The target is the bacterial addiction module toxin RelE: MYELRYSNQFKRQYKKLRCSGRKRIVNELSAVVSLLAKGAVLPDKYHNHKLTGDLKNCWECHIAPDWLLFYKIYGDIVVLELVAMGSHGNLFK

The starting nanobody, numbered straight along its chain: EVQLVESGGGLVQTGDSLRLSCAASGSITDFDEMAWFRQAPGKQRELVARVNFQGSTEYADFAKVRFTISRDTAKQTVYLQMSSLRPEDTAVYYCAVVYYGAQYWGQGTQVTVSS

Predicted structure:
Amino acid sequence: MYELRYSNQFKRQYKKLRCSGRKRIVNELSAVVSLLAKGAVLPDKYHNHKLTGDLKNCWECHIAPDWLLFYKIYGDIVVLELVAMGSHGNLFK
Amino acid sequence: EVQLVESGGGLVQTGDSLRLSCAASGSITDFDEMAWFRQAPGKQRELVARVNFQGSTEYADFAKVRFTISRDTAKQTVYLQMSSLRPEDTAVYYCAVVYYGAQYWGQGTQVTVSS
């Protein structure tokens, strides 16, 4: 079990997604977040993979073609970041 | 992080009213949804009522007339006003919230309605 923490960008992007009427994507995001909290393996359809380079211990998965979830694991804590394609900002701000 | 504490349960008689409260810990101020569920012995947990971030409500058929869900957005507290209680309303009542996609549950409060 992990404690979830949400970046400021996650909160902003989630509110936009929640208000967009795209309920399927919200449901997919909720499913992934729930699995991450339990420390469960994500289904293959989310294309979960560890990032290389400057973002150490950072993982990326695909909620939808236009929505990416990034996360970092710090002991018992998972920090979440949500990115809409084309709205690239600072991760984990 | 999110912790929920229910209160207001107890033993009442048929026809009584009862108000349940659920408070979230900390300074968390932005829930997608707040809800009440119940579970009677040997039965599956079932929705009683929910209210979303826009104030829209949904009720189970058995609750539509007798129960009212409300929220205090300043305190992030959800209430369930139950009227005309019947023995079949006897259950553990659970508070639930959705916070940024994740669902959180309280420990539950027992409601027992005697005939």

Every structure and change in binding described here is a computational prediction, not a measurement.

What happens when the binder takes D32S and A102L together? The design ranks far worse, so the starting sequence remains the baseline, the best design so far. In the binder's CDR1 loop, D32 hydrogen-bonds to RelE's Y14 and forms a salt bridge with its R18, while A102 in CDR3 only grazes the target. The variant cannot be placed reliably, but a short, neutral serine could not keep that salt bridge.

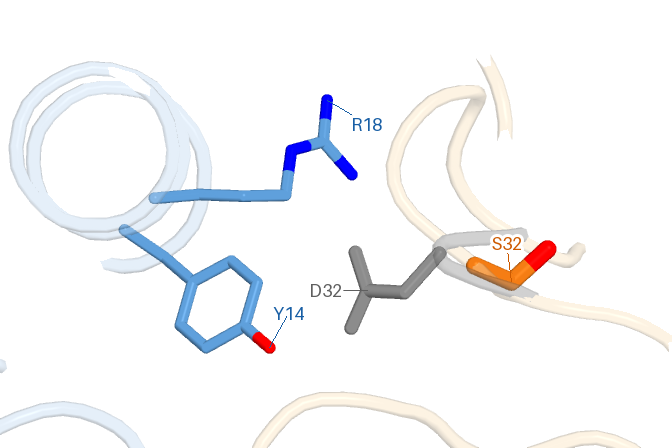
D32S, laid onto the earlier pose near RelE's Y14 and R18, with the old side chain gray, the new one orange and target residues blue. The close-ups each come from a single predicted structure, whose polar contacts are dashed; the text follows the consensus of the predictions, so the two can differ.

How do Y100P and Y104D fare in CDR3? They rank far worse. The binder's Y100 lies against RelE's Y6, F10, K11, Y14 and K15, and Y104 hydrogen-bonds to the same Y6. No dependable binding arrangement emerges, perhaps because proline removes a broad contact surface and constrains the loop, though the new charge may also matter.

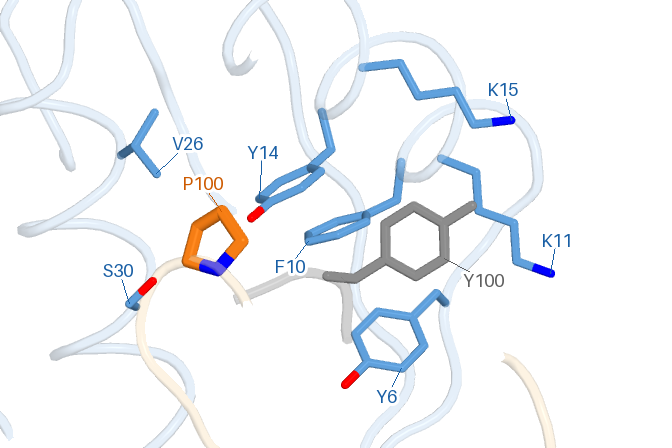
Y100P, overlaid on the earlier pose, with target residues including Y6, F10 and Y14.

What about A102V with Y104N? This pair ranks better and becomes the baseline. Valine keeps alanine's light contact with RelE's L4, Y6 and V33 and also reaches S34. Asparagine gives up the hydrogen bond to the target's Y6 and finds no lasting partner, so that bond appears dispensable. A larger nonpolar group at 102 plausibly suits this mostly hydrophobic patch, but either substitution could be responsible.

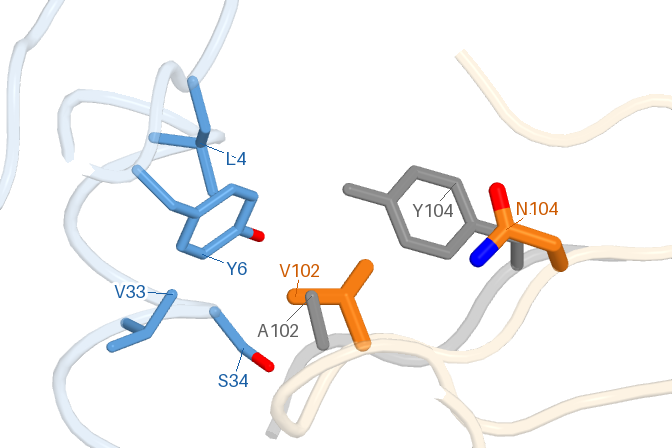
A102V and Y104N beside RelE's L4, Y6, V33 and S34.

Where do F31I and F53G leave the design? It ranks far worse, with no trustworthy placement on the target. In the baseline, F31 brushes RelE's R18, and F53 in CDR2 rests against R18 and C19. Glycine removes that side chain entirely, and isoleucine may reshape CDR1.

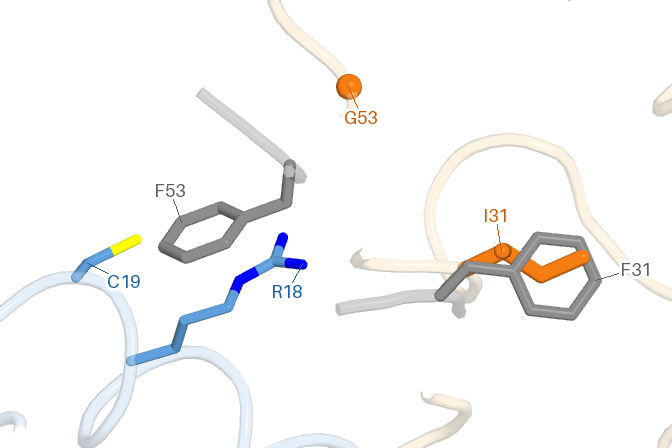
F53G and F31I near the target's R18 and C19.

Does pairing Y99F with Y100L change the ranking? Yes, the design ranks better, and both substitutions are carried forward. Position 99 extends its contacts from RelE's Y6 to F10 and Y14. Leucine at 100 keeps those aromatic partners but trades the target's K11 for L29, which suggests a better hydrophobic match. Elsewhere, the binder's F31 gains a backbone hydrogen bond to RelE's R18, while G101 loses one to Y14.

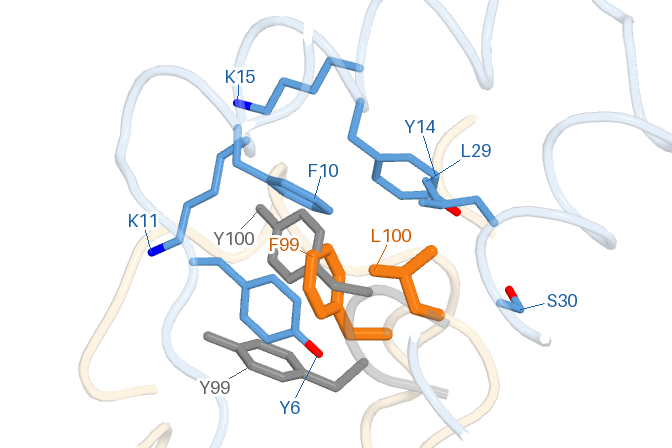
Y100L and Y99F among target residues including Y6, F10, Y14 and L29.

What if L100Y restores the tyrosine, alongside D32H? The result ranks far worse, and its position on RelE is uncertain. The step replaces both the leucine that reaches the target's L29 and the aspartate that pairs with its R18. Since earlier designs accommodate Y100, suspicion falls on histidine, which is bulkier than aspartate and lacks its negative charge.

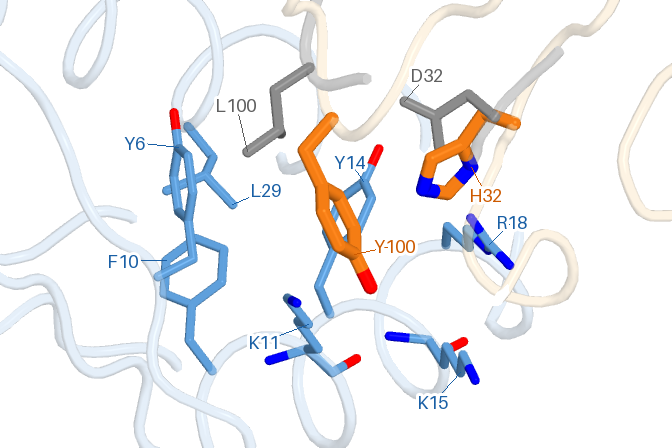
L100Y and D32H, superimposed on the earlier pose, with RelE residues including Y14, R18 and L29.

How does L100V do alone? It ranks better, giving a new baseline. Valine keeps contact with RelE's F10, Y14 and L29 and exchanges Y6 for V33. The improvement comes even though the binder's F31 loses its backbone hydrogen bond to the target's R18. A compact, branched side chain seems to fit more neatly among these helical residues.

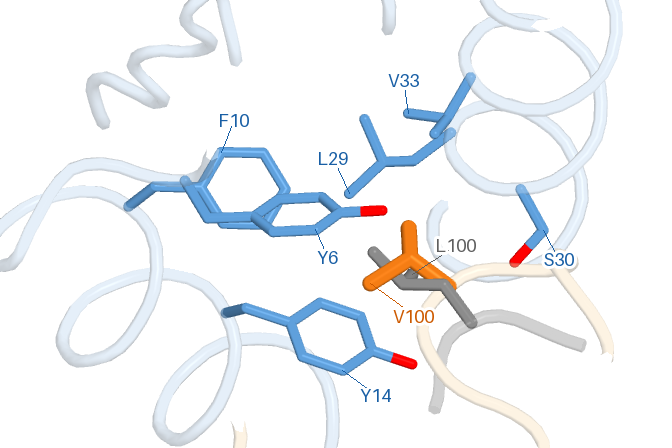
L100V with RelE's Y6, F10, Y14, L29, S30 and V33.

What comes of S27Y together with F53W? The pair ranks far worse. In the baseline, S27 makes a backbone hydrogen bond to RelE's K11, and F53 leans on its R18. Both replacements are larger, so crowding is possible, but there is no reliable complex in which to check.

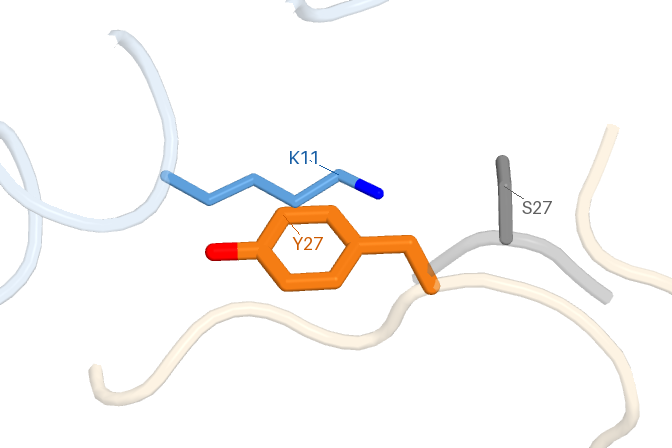
S27Y, laid onto the earlier pose, beside the target's K11.

And V100R with G101I? This step ranks far worse and yields no convincing bound structure. Arginine puts a long, charged side chain where valine meets RelE's F10, Y14, L29 and V33, a largely nonpolar surface. Isoleucine adds bulk where glycine skims the target's S30 and S34. Either could disturb the fit of CDR3.

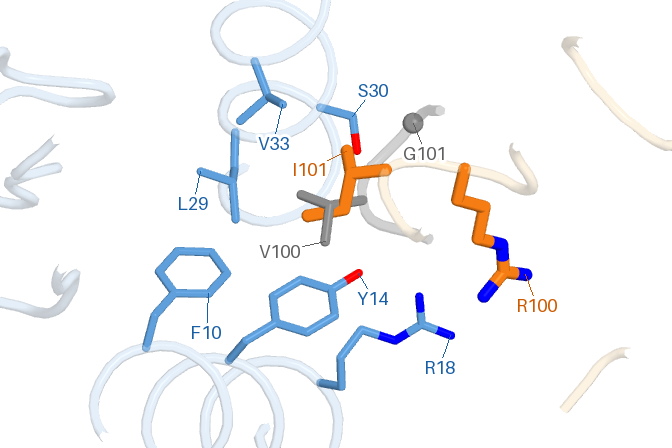
G101I and V100R with target residues including F10, Y14, L29 and S30.

What is the effect of F99Y plus V102I? The design ranks better, and both join the baseline. Tyrosine at 99 touches the same RelE residues as phenylalanine: Y6, F10 and Y14. Isoleucine at 102 sits firmly against the target's L4, V33 and S34, which valine only brushes. That closer fit is the likelier explanation, although the step does not isolate it.

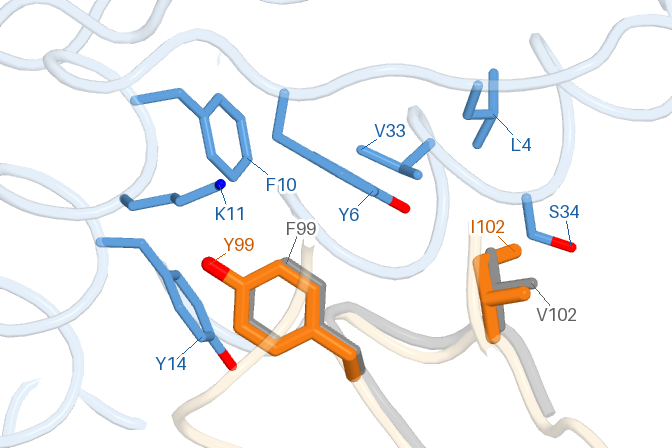
F99Y and V102I with RelE residues including L4, Y6, V33 and S34.

How does the binder respond to F53Y and Y99Q? It ranks far worse and cannot be positioned with confidence. Glutamine removes the ring that lies against RelE's Y6, F10 and Y14, which looks like the more disruptive change. The hydroxyl added at 53, near the target's R18, may contribute too.

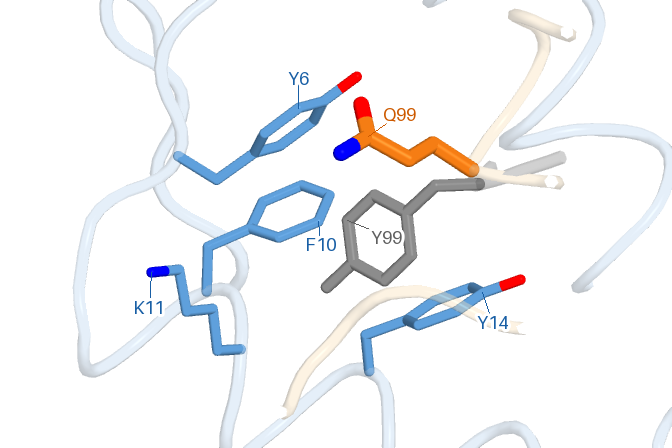
Y99Q beside the target's Y6, F10, K11 and Y14.

What do I28L and D32L do in CDR1? Together they rank far worse, leaving the bound arrangement unresolved. The binder's I28 contacts RelE's Y6, and leucine changes its branching. At 32, leucine resembles aspartate in shape but can neither hydrogen-bond to the target's Y14 nor pair with R18, a probable cost.

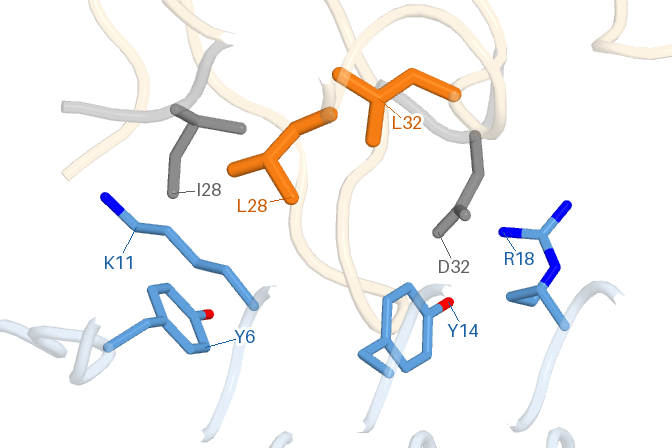
D32L and I28L near RelE's Y6, K11, Y14 and R18.

Where does Y99E with V100Y land? It ranks far worse than the baseline. Glutamate retains only a faint contact with RelE's Y6, while tyrosine at 100 meets Y6, F10 and Y14 but gives up L29 and V33. CDR1 changes too: S27 and I28 lose their contacts with the target's K11 and Y6, and D30 switches its salt bridge from RelE's R18 to K15. A ring at 100 apparently cannot replace a ring at 99 with valine beside it.

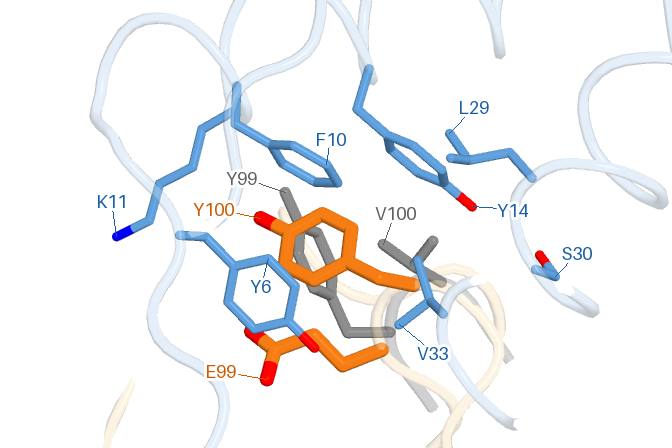
V100Y and Y99E among target residues including Y6, F10, Y14, L29 and V33.

What if D32E and F53E place glutamate at both positions? The design ranks worse. E32 keeps the hydrogen bond to RelE's Y14 and touches R18, but the salt bridge passes to E53. The binder's Y99 loses the target's F10, and I102 loses L4. New hydrogen bonds from S27 to RelE's K11 and from V100 to its S30, the latter through the backbone, seem insufficient to compensate.

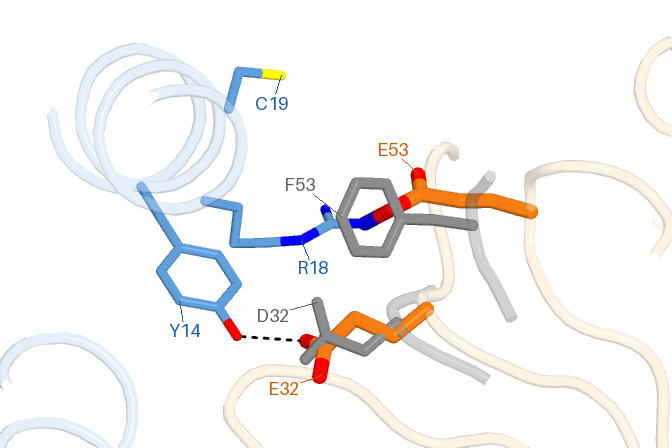
D32E and F53E with the target's Y14, R18 and C19.

Does F31L matter on its own? It does, ranking far worse. Phenylalanine only grazes RelE's R18, whereas leucine settles against K15, and the binder's I102 loses contact with the target's L4. These small shifts do not readily explain so large a drop. The ring may support the shape of the binder's own loops.

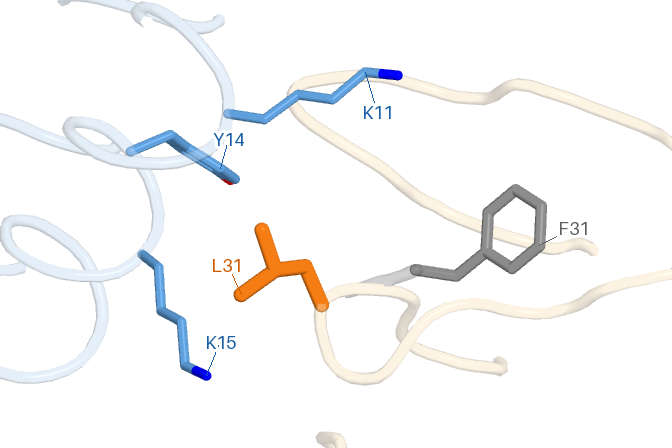
F31L near RelE's K11, Y14 and K15.

How does D32E fare by itself? The variant ranks far worse, even though glutamate keeps both the hydrogen bond to RelE's Y14 and the salt bridge with R18. Its extra length seems to shift the interface. The binder's V100 gains contacts with the target's Y6 and S30, but S27, F53 and Y99 lose theirs with RelE's K11, R18 and F10, respectively. The milder drop when F53E is also present suggests that E53 partly offsets this substitution.

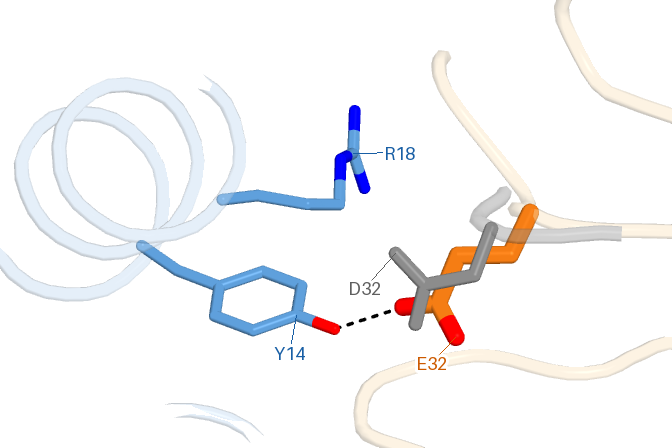
D32E beside the target's Y14 and R18.

What follows from D32Q with F53K? This combination ranks far worse, with no well-defined complex. Glutamine removes a negative charge that pairs with RelE's R18, and lysine brings a positive one near the same arginine. Lost attraction and added repulsion are both plausible causes.

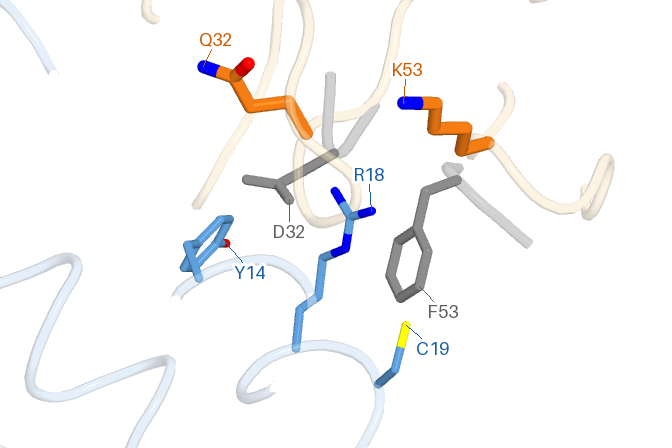
D32Q and F53K, overlaid on the earlier pose, near RelE's Y14, R18 and C19.

The best design overall is the baseline reached with F99Y and V102I. It ranks far better than the start, has a confidently predicted interface, and carries the net substitutions Y100V, A102I and Y104N.

Its sequence is: EVQLVESGGGLVQTGDSLRLSCAASGSITDFDEMAWFRQAPGKQRELVARVNFQGSTEYADFAKVRFTISRDTAKQTVYLQMSSLRPEDTAVYYCAVVYVGIQNWGQGTQVTVSS

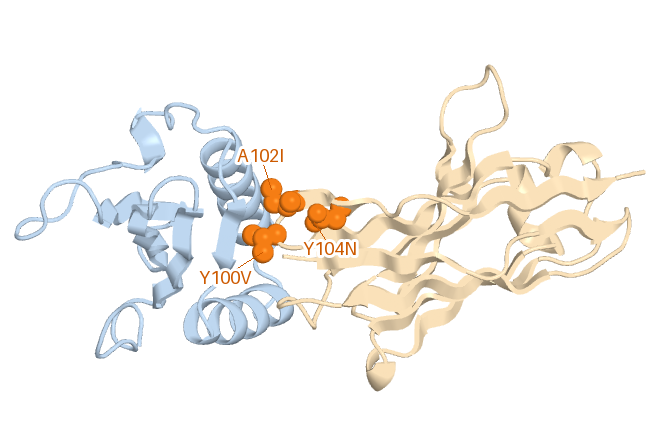
The final complex, with RelE pale blue, the binder pale orange and the side chains changed by Y100V, A102I and Y104N as orange spheres.

Against RelE, the predictions favor a CDR3 with well-sized hydrophobic side chains. That means an aromatic ring at 99 for the target's Y6, F10 and Y14, a compact valine at 100 reaching its L29 and V33, and isoleucine at 102 against its L4, V33 and S34. The binder's position 104 need not touch the target.

Around RelE's Y14 and R18, they favor keeping aspartate at 32 and phenylalanine at 31, where even conservative single substitutions rank far worse. The binder's D30 and F53 also engage that arginine, though F53 is only ever changed alongside another residue, and S27 and I28 add contacts with the target's K11 and Y6. For predicted binding, the changes to avoid are altering the length or charge of D32, removing the ring at 31 and, judging from paired substitutions, putting glutamine, charged residues or proline into the hydrophobic stretch at 99 and 100.